# Side-chain swaps in a minibinder against a bacterial DNA repair methyltransferase

The target was a bacterial methylated-DNA--protein-cysteine methyltransferase, which repairs DNA by transferring an alkyl group from a damaged base to one of its own cysteines.

Target sequence: MTHFFKTMASPVGMLTLVAGANGLAAILWEDDKPGRVRLGAMEEQADHPVLVETATQLTAYFAGERTSFDLPLDMAGSVFQKRVWAQLLAIPFGQTRSYAEIARAIGSPGAVRAVGAANGRNPVSIVAPCHRVIGSNGTLTGFAGGLEAKRYLLVHEGLELAL

Starting design, a 92-residue helical minibinder: DLERRRAELADASDNDLAIIILAAVDNLDDDAFDDEEYVLDIQVAIDNYEGGNAELTRLVLAQMDAEQRARFPELIERVRARLEEQRRRRQQ

This is the structural model for those sequences.
């Protein structure tokens, strides 16, 4: 299955937006790890309607004009991964959850590290807000886009960060 | 630290153990095996699976997709390799 992509500049670096058959399939970081997101062959198509709309909404988000996204999503992953990612989508702008809270919410309180692993494999960064999941003591451990990007996004959303 | 985690895992539900296995298959290419407690989680879950826990087996197989099925033997081999390495160290 062919995926289509476009790039956009952002305060957190160059983002690669990827569309699949059913919607937005990925938002990749500038130095994203190969294989972190399940993707097929990619072809550049800067005028792809899903990608144009995603870029429009991301621009508005970074400008402080939008706090949520309304985009069709085509997230590929395991059943467990999708359960975790659905929990991410439910975290409101300006709020956080701990990894343990997510584990409890999906009925697997003993699998906190597995939740962390699934969070790191989130295909649609920012739109599915993996940056809003933090350690129970407020630490910003682990983030595919790097801790600087995570801190930026949280501060952008009005959060006070622990030193 | 590892001893405390092992005690906690003794009380883990079959659902927790299944999720540990499924997530481990998803992350075989990552640095997940650098975290000693995560490796312990995986080893305990695989030991239970291979030990014939029928409920755990059912939960794992019901949730495992085609890509995970293709990678599952690799997970088993890595756990066996870690257990064999640990056995050799005890014999030194």
């Amino acid at each position: 299955m062919t995926h289509f992509f476009k790039t956009m500049a952002s305060p957190v670096g160059m983002l690669t937006l990827v569309a699949g058959a059913n919607g937005l399939a990925a938002i990749l970081w500038e130095d994203d790890k190969p294989g972190r997101v399940r993707l097929g062959a990619m072809e550049e198509q800067a005028d792809h309607p899903v990608l144009v709309e995603t870029a429009t909404q991301l621009t508005a988000y970074f400008a402080g004009e939008r706090t949520s996204f309304d985009l069709p999503l085509d997230m590929a992953g395991s059943v467990f991964q999708k359960r975790v990612w659905a929990q991410l989508l439910a975290i409101p702008f300006g709020q956080t959850r701990s990894y343990a809270e997510i584990a409890r919410a999906i009925g697997s309180p003993g699998a906190v590290r597995a939740v962390g692993a699934a969070n790191g494999r989130n295909p649609v960064s920012i739109v599915a807000p993996c940056h809003r999941v933090i350690g129970s003591n407020g630490t910003l451990t682990g983030f595919a886009g790097g801790l600087e990007a995570k801190r930026y996004l949280l501060v952008h959303e009005g959060l006070e960060l622990a030193l | 630290d590892l001893e405390r985690r092992r005690a906690e895992l003794a009380d883990a539900s079959d659902n927790d153990l299944a999720i540990i296995i499924l997530a481990a298959v998803d992350n075989l290419d990552d640095d997940a095996f650098d975290d000693e407690e995560y490796v312990l989680d995986i080893q305990v879950a695989i030991d239970n699976y291979e030990g014939g826990n029928a409920e755990l087996t059912r939960l794992v197989l019901a949730q495992m997709d085609a890509e995970q099925r293709a990678r599952f033997p690799e997970l088993i081999e890595r756990v066996r390799a870690r257990l064999e390495e640990q056995r050799r160290r005890r014999q030194q």

The target's site combined a helical surface, including Phe80, Gln81, Ala114 and Ala117, with loops bearing Lys33, Ser78 and the stretch from Gly107 to Ala111. Its Arg83, Arg113 and Arg121 supplied further positive charge.

All structures and binding effects here were computed, so they are plausible estimates rather than measurements. Each candidate carried several swaps in the binder and was compared with the parent, the best design up to that point.

## p.Asp16Glu and p.Glu67Ala

The first candidate, combining p.Asp16Glu and p.Glu67Ala, ranked far worse than the parent. Asp16, in the binder's second helix, had rested against the target's Ser108 and Gly110 and hydrogen-bonded to the Gly110 backbone. Glu67, in the fifth helix, had formed a salt bridge with target Arg38. Lengthening one acid and removing the other left no reliable model of the complex, and either swap could have been responsible.

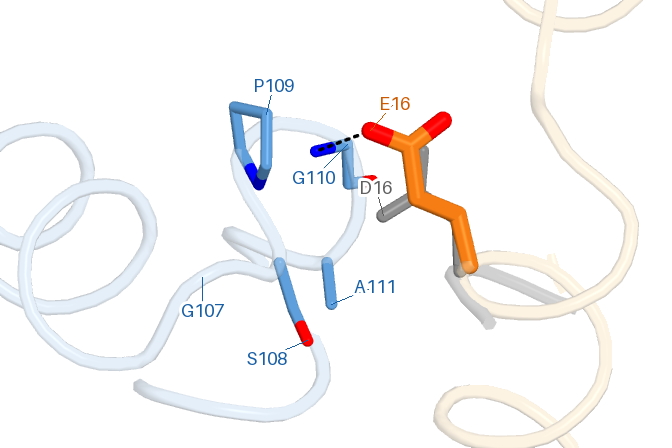
The p.Asp16Glu swap beside target residues Gly107 to Ala111, with the old side chain gray, the new one orange and the target's residues blue. Only one of the repeated predictions is pictured each time, with dashes for its possible hydrogen bonds; the description keeps to bonds found in a majority of the models.

## p.Asp16Ser and p.Asp26Ser

Pairing p.Asp16Ser with p.Asp26Ser was predicted to impair binding severely. Asp26, farther along the second helix, had hydrogen-bonded to the target's Ser78 and lain against its Gln81. Serine can also form hydrogen bonds, but it is shorter and uncharged, so both polar anchors may have weakened at once. The binder could not be placed with confidence.

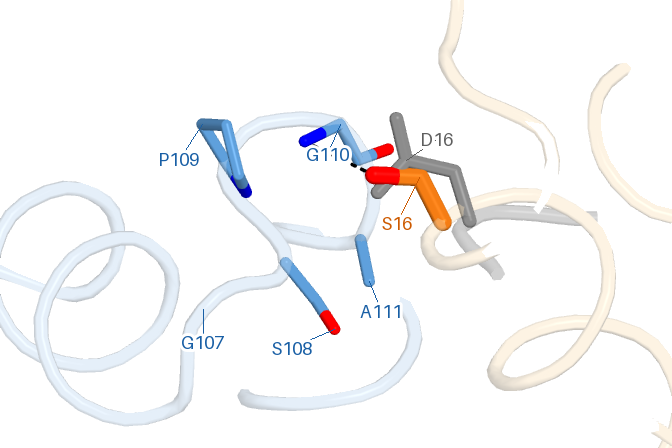
The p.Asp16Ser swap beside the target loop from Gly107 to Ala111.

## p.Asp16Leu, p.Asp41Leu and p.Asp65Leu

The triple swap p.Asp16Leu, p.Asp41Leu and p.Asp65Leu was predicted to be strongly deleterious, and its binding mode was uncertain. Asp41, in the third helix, had only grazed target Arg113, while the loop residue Asp65 had brushed target Arg38 and Ser78. Leucine's side chain could not reproduce the hydrogen bond of Asp16, and losing three negative charges probably suited this basic site poorly.

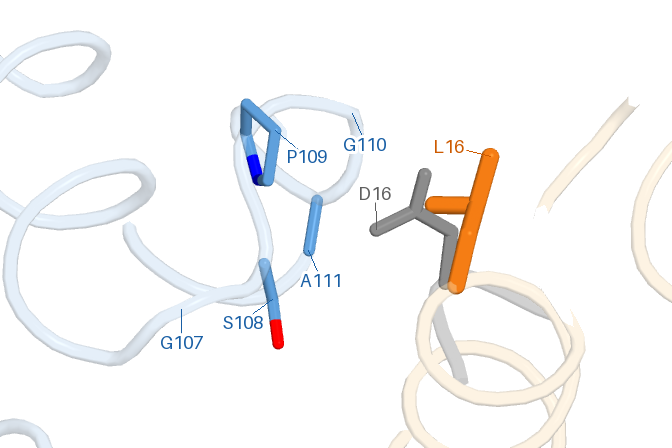
The p.Asp16Leu swap near the target's Ser108, Pro109 and Gly110.

## p.Asp16Val, p.Asp26Asn and p.Glu67Gln

With p.Asp16Val, p.Asp26Asn and p.Glu67Gln, the candidate ranked much worse. The two amides kept roughly the shapes of the acids they replaced, but glutamine could not form the salt bridge to target Arg38. Valine offered no side-chain acceptor for the target's Gly110 backbone. No dependable pose emerged to show which loss mattered most.

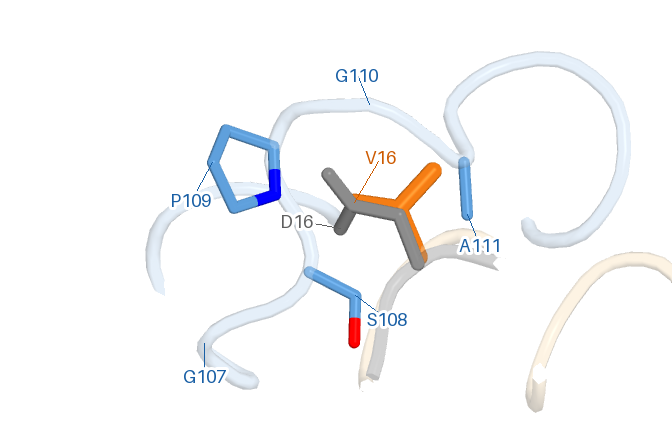
The p.Asp16Val swap, overlaid on the parent's pose, beside target residues Gly107 to Ala111.

## p.Asp26Glu, p.Asp30Ser and p.Glu37Met

A candidate bearing p.Asp26Glu, p.Asp30Ser and p.Glu37Met was predicted to bind worse. The longer Glu26 touched target Ser78 but lost the hydrogen bond and the contact with Gln81. Ser30, in a binder loop, gave up a salt bridge to target Arg121. Met37, in the third helix, still lay against target Arg113 but could not pair with its charge.

Elsewhere, the binder's Asp35 and Glu67 lost their salt bridges, and its Ala23 left target Phe80. The cost may have been spread across these many losses.

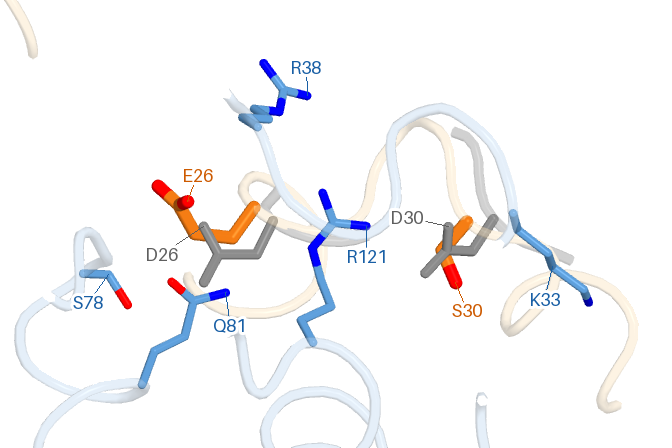
The p.Asp26Glu and p.Asp30Ser swaps with target Lys33, Arg38, Ser78, Gln81 and Arg121.

## p.Ile19Ala and p.Ala23Met

Together, p.Ile19Ala and p.Ala23Met ranked far worse. These positions lay one turn apart on the second helix. Ala19 kept isoleucine's contact with target Phe80 but no longer reached Ala111. Met23 added target Gln81, Ala117 and Ala118 to alanine's partners, Phe80 and Ala114.

However, binder Asn15 lost its hydrogen bonds to target Gly107 and Ser108, and Asp26 left target Gln81. The bulkier methionine may have shifted the helix, gaining local contacts at the expense of those on either side.

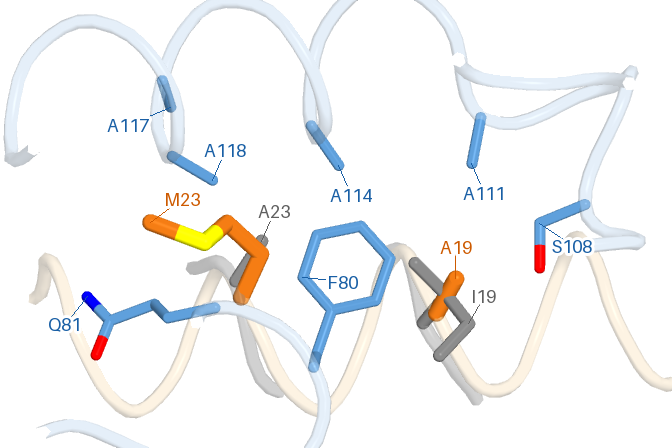
The p.Ala23Met and p.Ile19Ala swaps among target Phe80, Gln81, Ala111, Ala114 and Ala117.

## p.Asp16Glu and p.Asn27Ser

The combination of p.Asp16Glu and p.Asn27Ser was predicted to be deleterious. Glu16 preserved the hydrogen bond to target Gly110 but not aspartate's close packing against the loop. Ser27, in the second helix, only skimmed target Ala117, where asparagine had rested. Binder Tyr38 gained a contact with that alanine, but Asn15 lost both hydrogen bonds and Ile19 left target Ala111. Glutamate's extra methylene may have held the helix away from the loop.

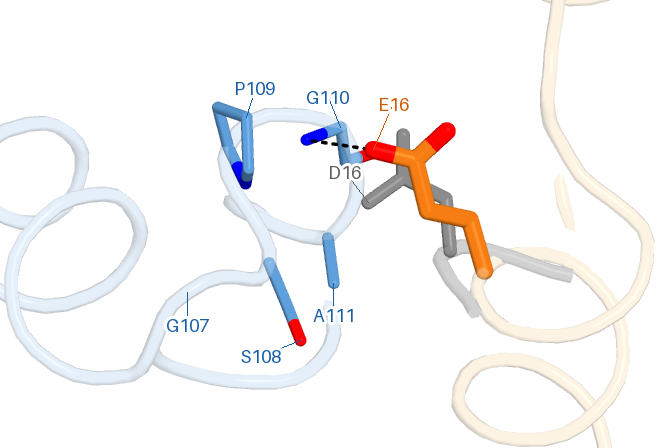
The p.Asp16Glu swap next to target Ser108, Gly110 and Ala111.

## p.Ala23Phe, p.Glu67Trp and p.Gln68Tyr

Three aromatic swaps, p.Ala23Phe, p.Glu67Trp and p.Gln68Tyr, were predicted to impair binding greatly. Phenylalanine put a large ring where a methyl group had fitted against target Phe80 and Ala114. Tryptophan removed the charge that paired with target Arg38, and tyrosine replaced a fifth-helix glutamine that had scarcely reached target Ser78. Crowding was a plausible cause, but there was no trustworthy pose to confirm it.

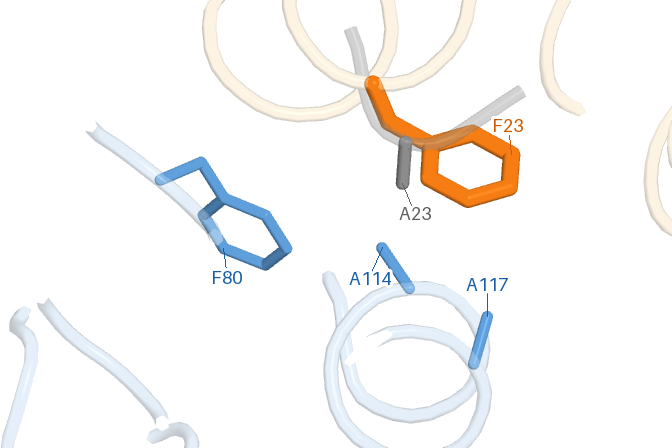
The p.Ala23Phe swap facing target Phe80, Ala114 and Ala117.

## p.Arg5Gln, p.Ile19Val and p.Asp35Lys

The candidate with p.Arg5Gln, p.Ile19Val and p.Asp35Lys ranked better and became the new parent. Arg5, in the first helix, had hydrogen-bonded to the target's Gly110 backbone but brought its positive charge close to target Arg113. Neutral Gln5 lay against that arginine instead, presumably relieving repulsion. The smaller Val19 kept target Phe80 and Ala111 and added Ser108.

Lys35, in a loop, made no lasting target contact. Both Asp35's and Glu37's salt bridges to target Arg113 disappeared, but binder Asp41 formed one, and Tyr38 reached target Ala117. No swap could be credited alone, and all three were carried forward.

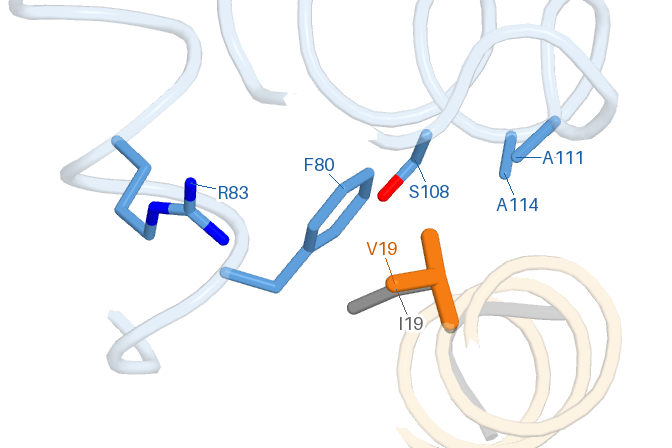
The p.Ile19Val swap among target Phe80, Arg83, Ser108, Ala111 and Ala114.

## p.Asn27Arg and p.Glu37Arg

Adding p.Asn27Arg and p.Glu37Arg gave a candidate predicted to bind far worse. In the new parent, Asn27 had only lightly touched target Ala117 and Arg121, and Glu37 had grazed target Arg113. Each swap therefore put a positive charge near a target arginine. Repulsion could explain why no convincing complex was obtained.

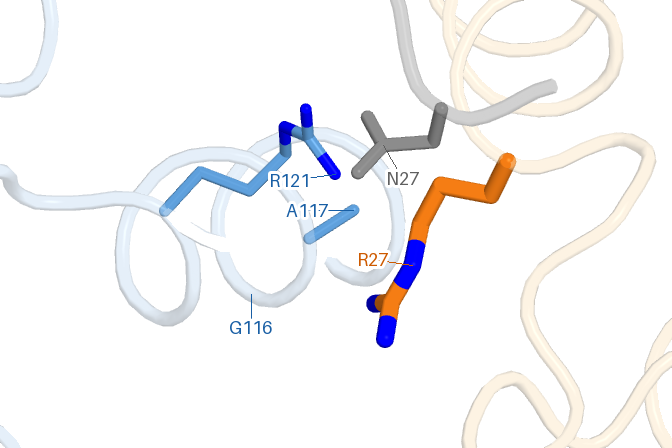
The p.Asn27Arg swap, overlaid on the parent's pose, near target Gly116, Ala117 and Arg121.

## p.Ala23Val and p.Asp31Asn

The swaps p.Ala23Val and p.Asp31Asn ranked much worse than the parent. Val23 kept the contacts with target Phe80 and Ala114, while Asn31, in a loop, reduced a salt bridge with target Lys33 to a glancing touch. Binder Glu8 gained a salt bridge to target Arg113, but Val19 left target Ser108 and Asp26 left Gln81. Both the lost charge pair and a helix nudged by the branched valine may have contributed.

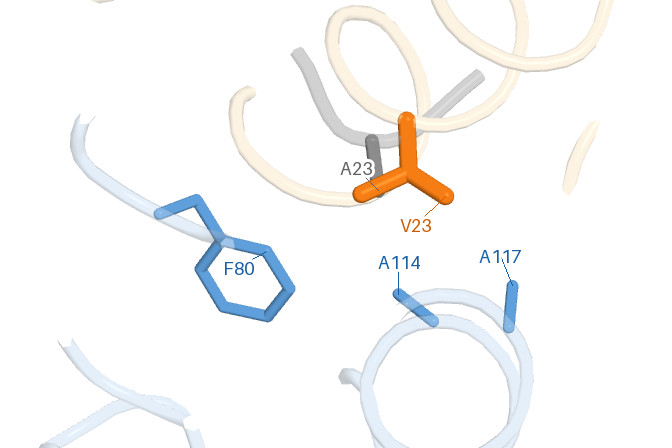
The p.Ala23Val swap against target Phe80, Ala114 and Ala117.

## p.Ala23Val and p.Asp65Leu

Combining p.Ala23Val with p.Asp65Leu was predicted to be highly deleterious, and the binder found no well-defined position. Asp65 had made only a marginal contact with target Ser78, and this time Asp31 was intact. Suspicion thus fell on the extra bulk beside target Phe80 and Ala114, although the valine was never tested alone.

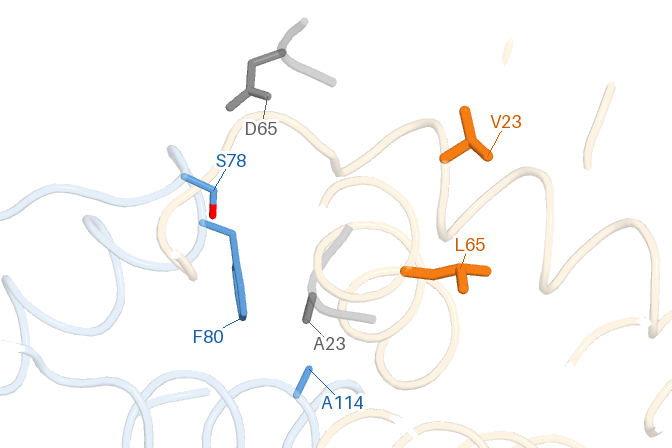
The p.Ala23Val and p.Asp65Leu swaps, overlaid on the parent's pose, with target Ser78, Phe80 and Ala114.

## p.Asp16Glu, p.Val19Ile and p.Ile20Leu

Three conservative swaps, p.Asp16Glu, p.Val19Ile and p.Ile20Leu, were predicted to impair binding sharply. All three second-helix positions had contacted the target's loop between Ser108 and Ala111, with Ile20 resting on Ala111. Isoleucine at 19 had been accommodated in the starting design, so the longer acid, the reshaped residue 20 or the combination seemed likelier causes. The modelled arrangement was too uncertain to decide.

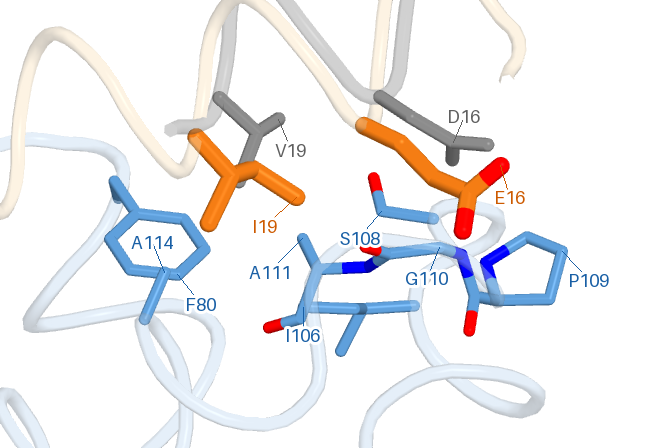
The p.Asp16Glu and p.Val19Ile swaps, overlaid on the parent's pose, near target Phe80 and Ser108 to Ala111.

## p.Ile20Lys and p.Asp31Ala

A candidate carrying p.Ile20Lys and p.Asp31Ala ranked far worse and had no credible pose. Lysine brought a charge to the nonpolar contact with target Ala111, while alanine removed the acid that had paired with target Lys33. Both swaps made the binder more positive, probably a disadvantage at this site.

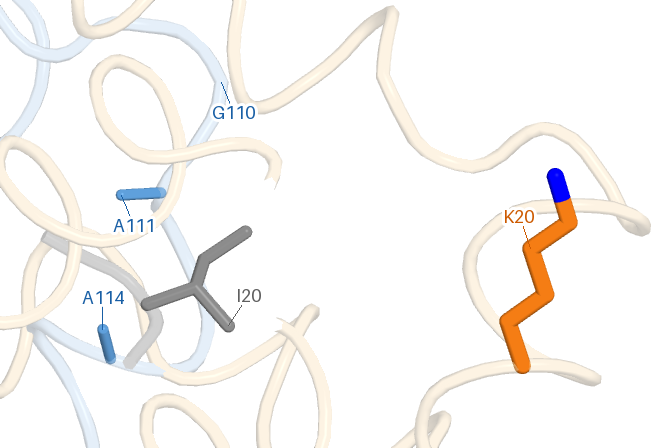
The p.Ile20Lys swap, overlaid on the parent's pose, beside target Gly110, Ala111 and Ala114.

## p.Asp30Asn and p.Glu37Met

The pair p.Asp30Asn and p.Glu37Met was predicted to improve binding, and both swaps were kept. Asn30 surrendered the salt bridge to target Arg121, but the backbone of binder Asp26 gained a hydrogen bond to that arginine. Met37 lay against target Arg113, which glutamate had hardly reached. In addition, binder Leu22 met target Phe80, and Gln63 hydrogen-bonded to target Arg83.

Met37 had also appeared in an earlier candidate that ranked worse. There it had replaced a working salt bridge and accompanied a swap of Asp26, so its value probably depended on context.

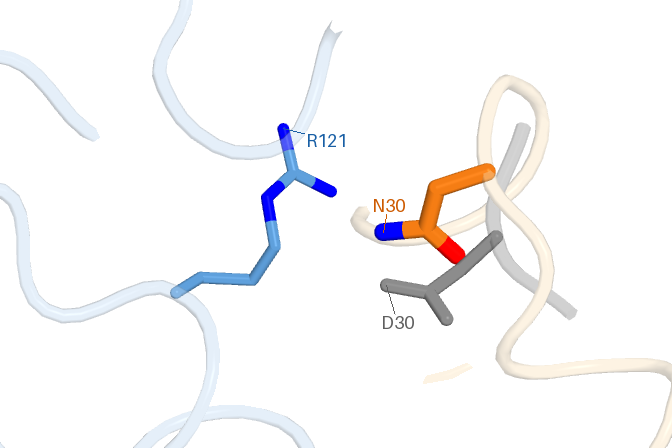
The p.Asp30Asn swap beside target Arg121.

## The resulting design

That last candidate was the best overall. It carried p.Arg5Gln, p.Ile19Val, p.Asp30Asn, p.Asp35Lys and p.Glu37Met, ranked far better than the starting design and had a confidently predicted interface.

Final sequence: DLERQRAELADASDNDLAVIILAAVDNLDNDAFDKEMYVLDIQVAIDNYEGGNAELTRLVLAQMDAEQRARFPELIERVRARLEEQRRRRQQ

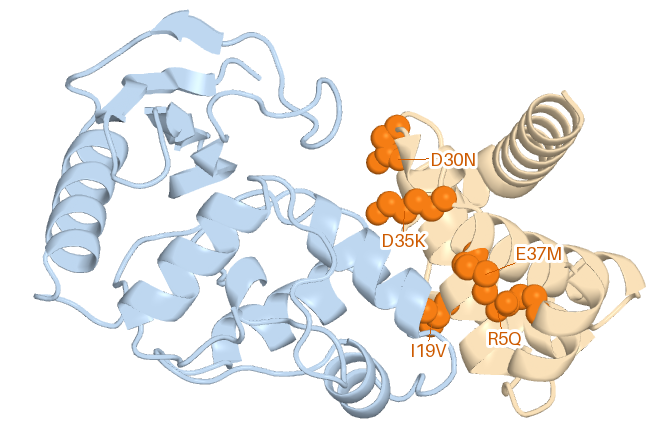
The whole final complex, with the target pale blue, the binder pale orange and side chains that differ from the start shown as orange spheres.

## What the target wanted from a binder

The predictions favored a closely seated second helix. Its Val19, Ile20, Leu22 and Ala23 provided nonpolar packing across the target's Phe80, Ala111 and Ala114. Short polar residues flanked that core, with Asn15 and Asp16 bonding to target Ser108 and Gly110, and Asp26 and Asn27 to target Ser78 and Arg121. Every candidate that enlarged Ala23 or replaced Asp16 or Asp26 ranked worse, though always with other swaps present.

Around target Arg113, the favored arrangement combined packing from binder Met37 and Tyr38 with salt bridges from Glu8 and Asp41. At the edges, binder Asp31 paired with target Lys33, and Gln63 with target Arg83. Not every acid was needed, since those at 30, 35 and 37 were all replaced. The predictions argued chiefly against bulk at position 23, altered side chains at the aspartate anchors 16 and 26, and positive charges facing the target's arginines.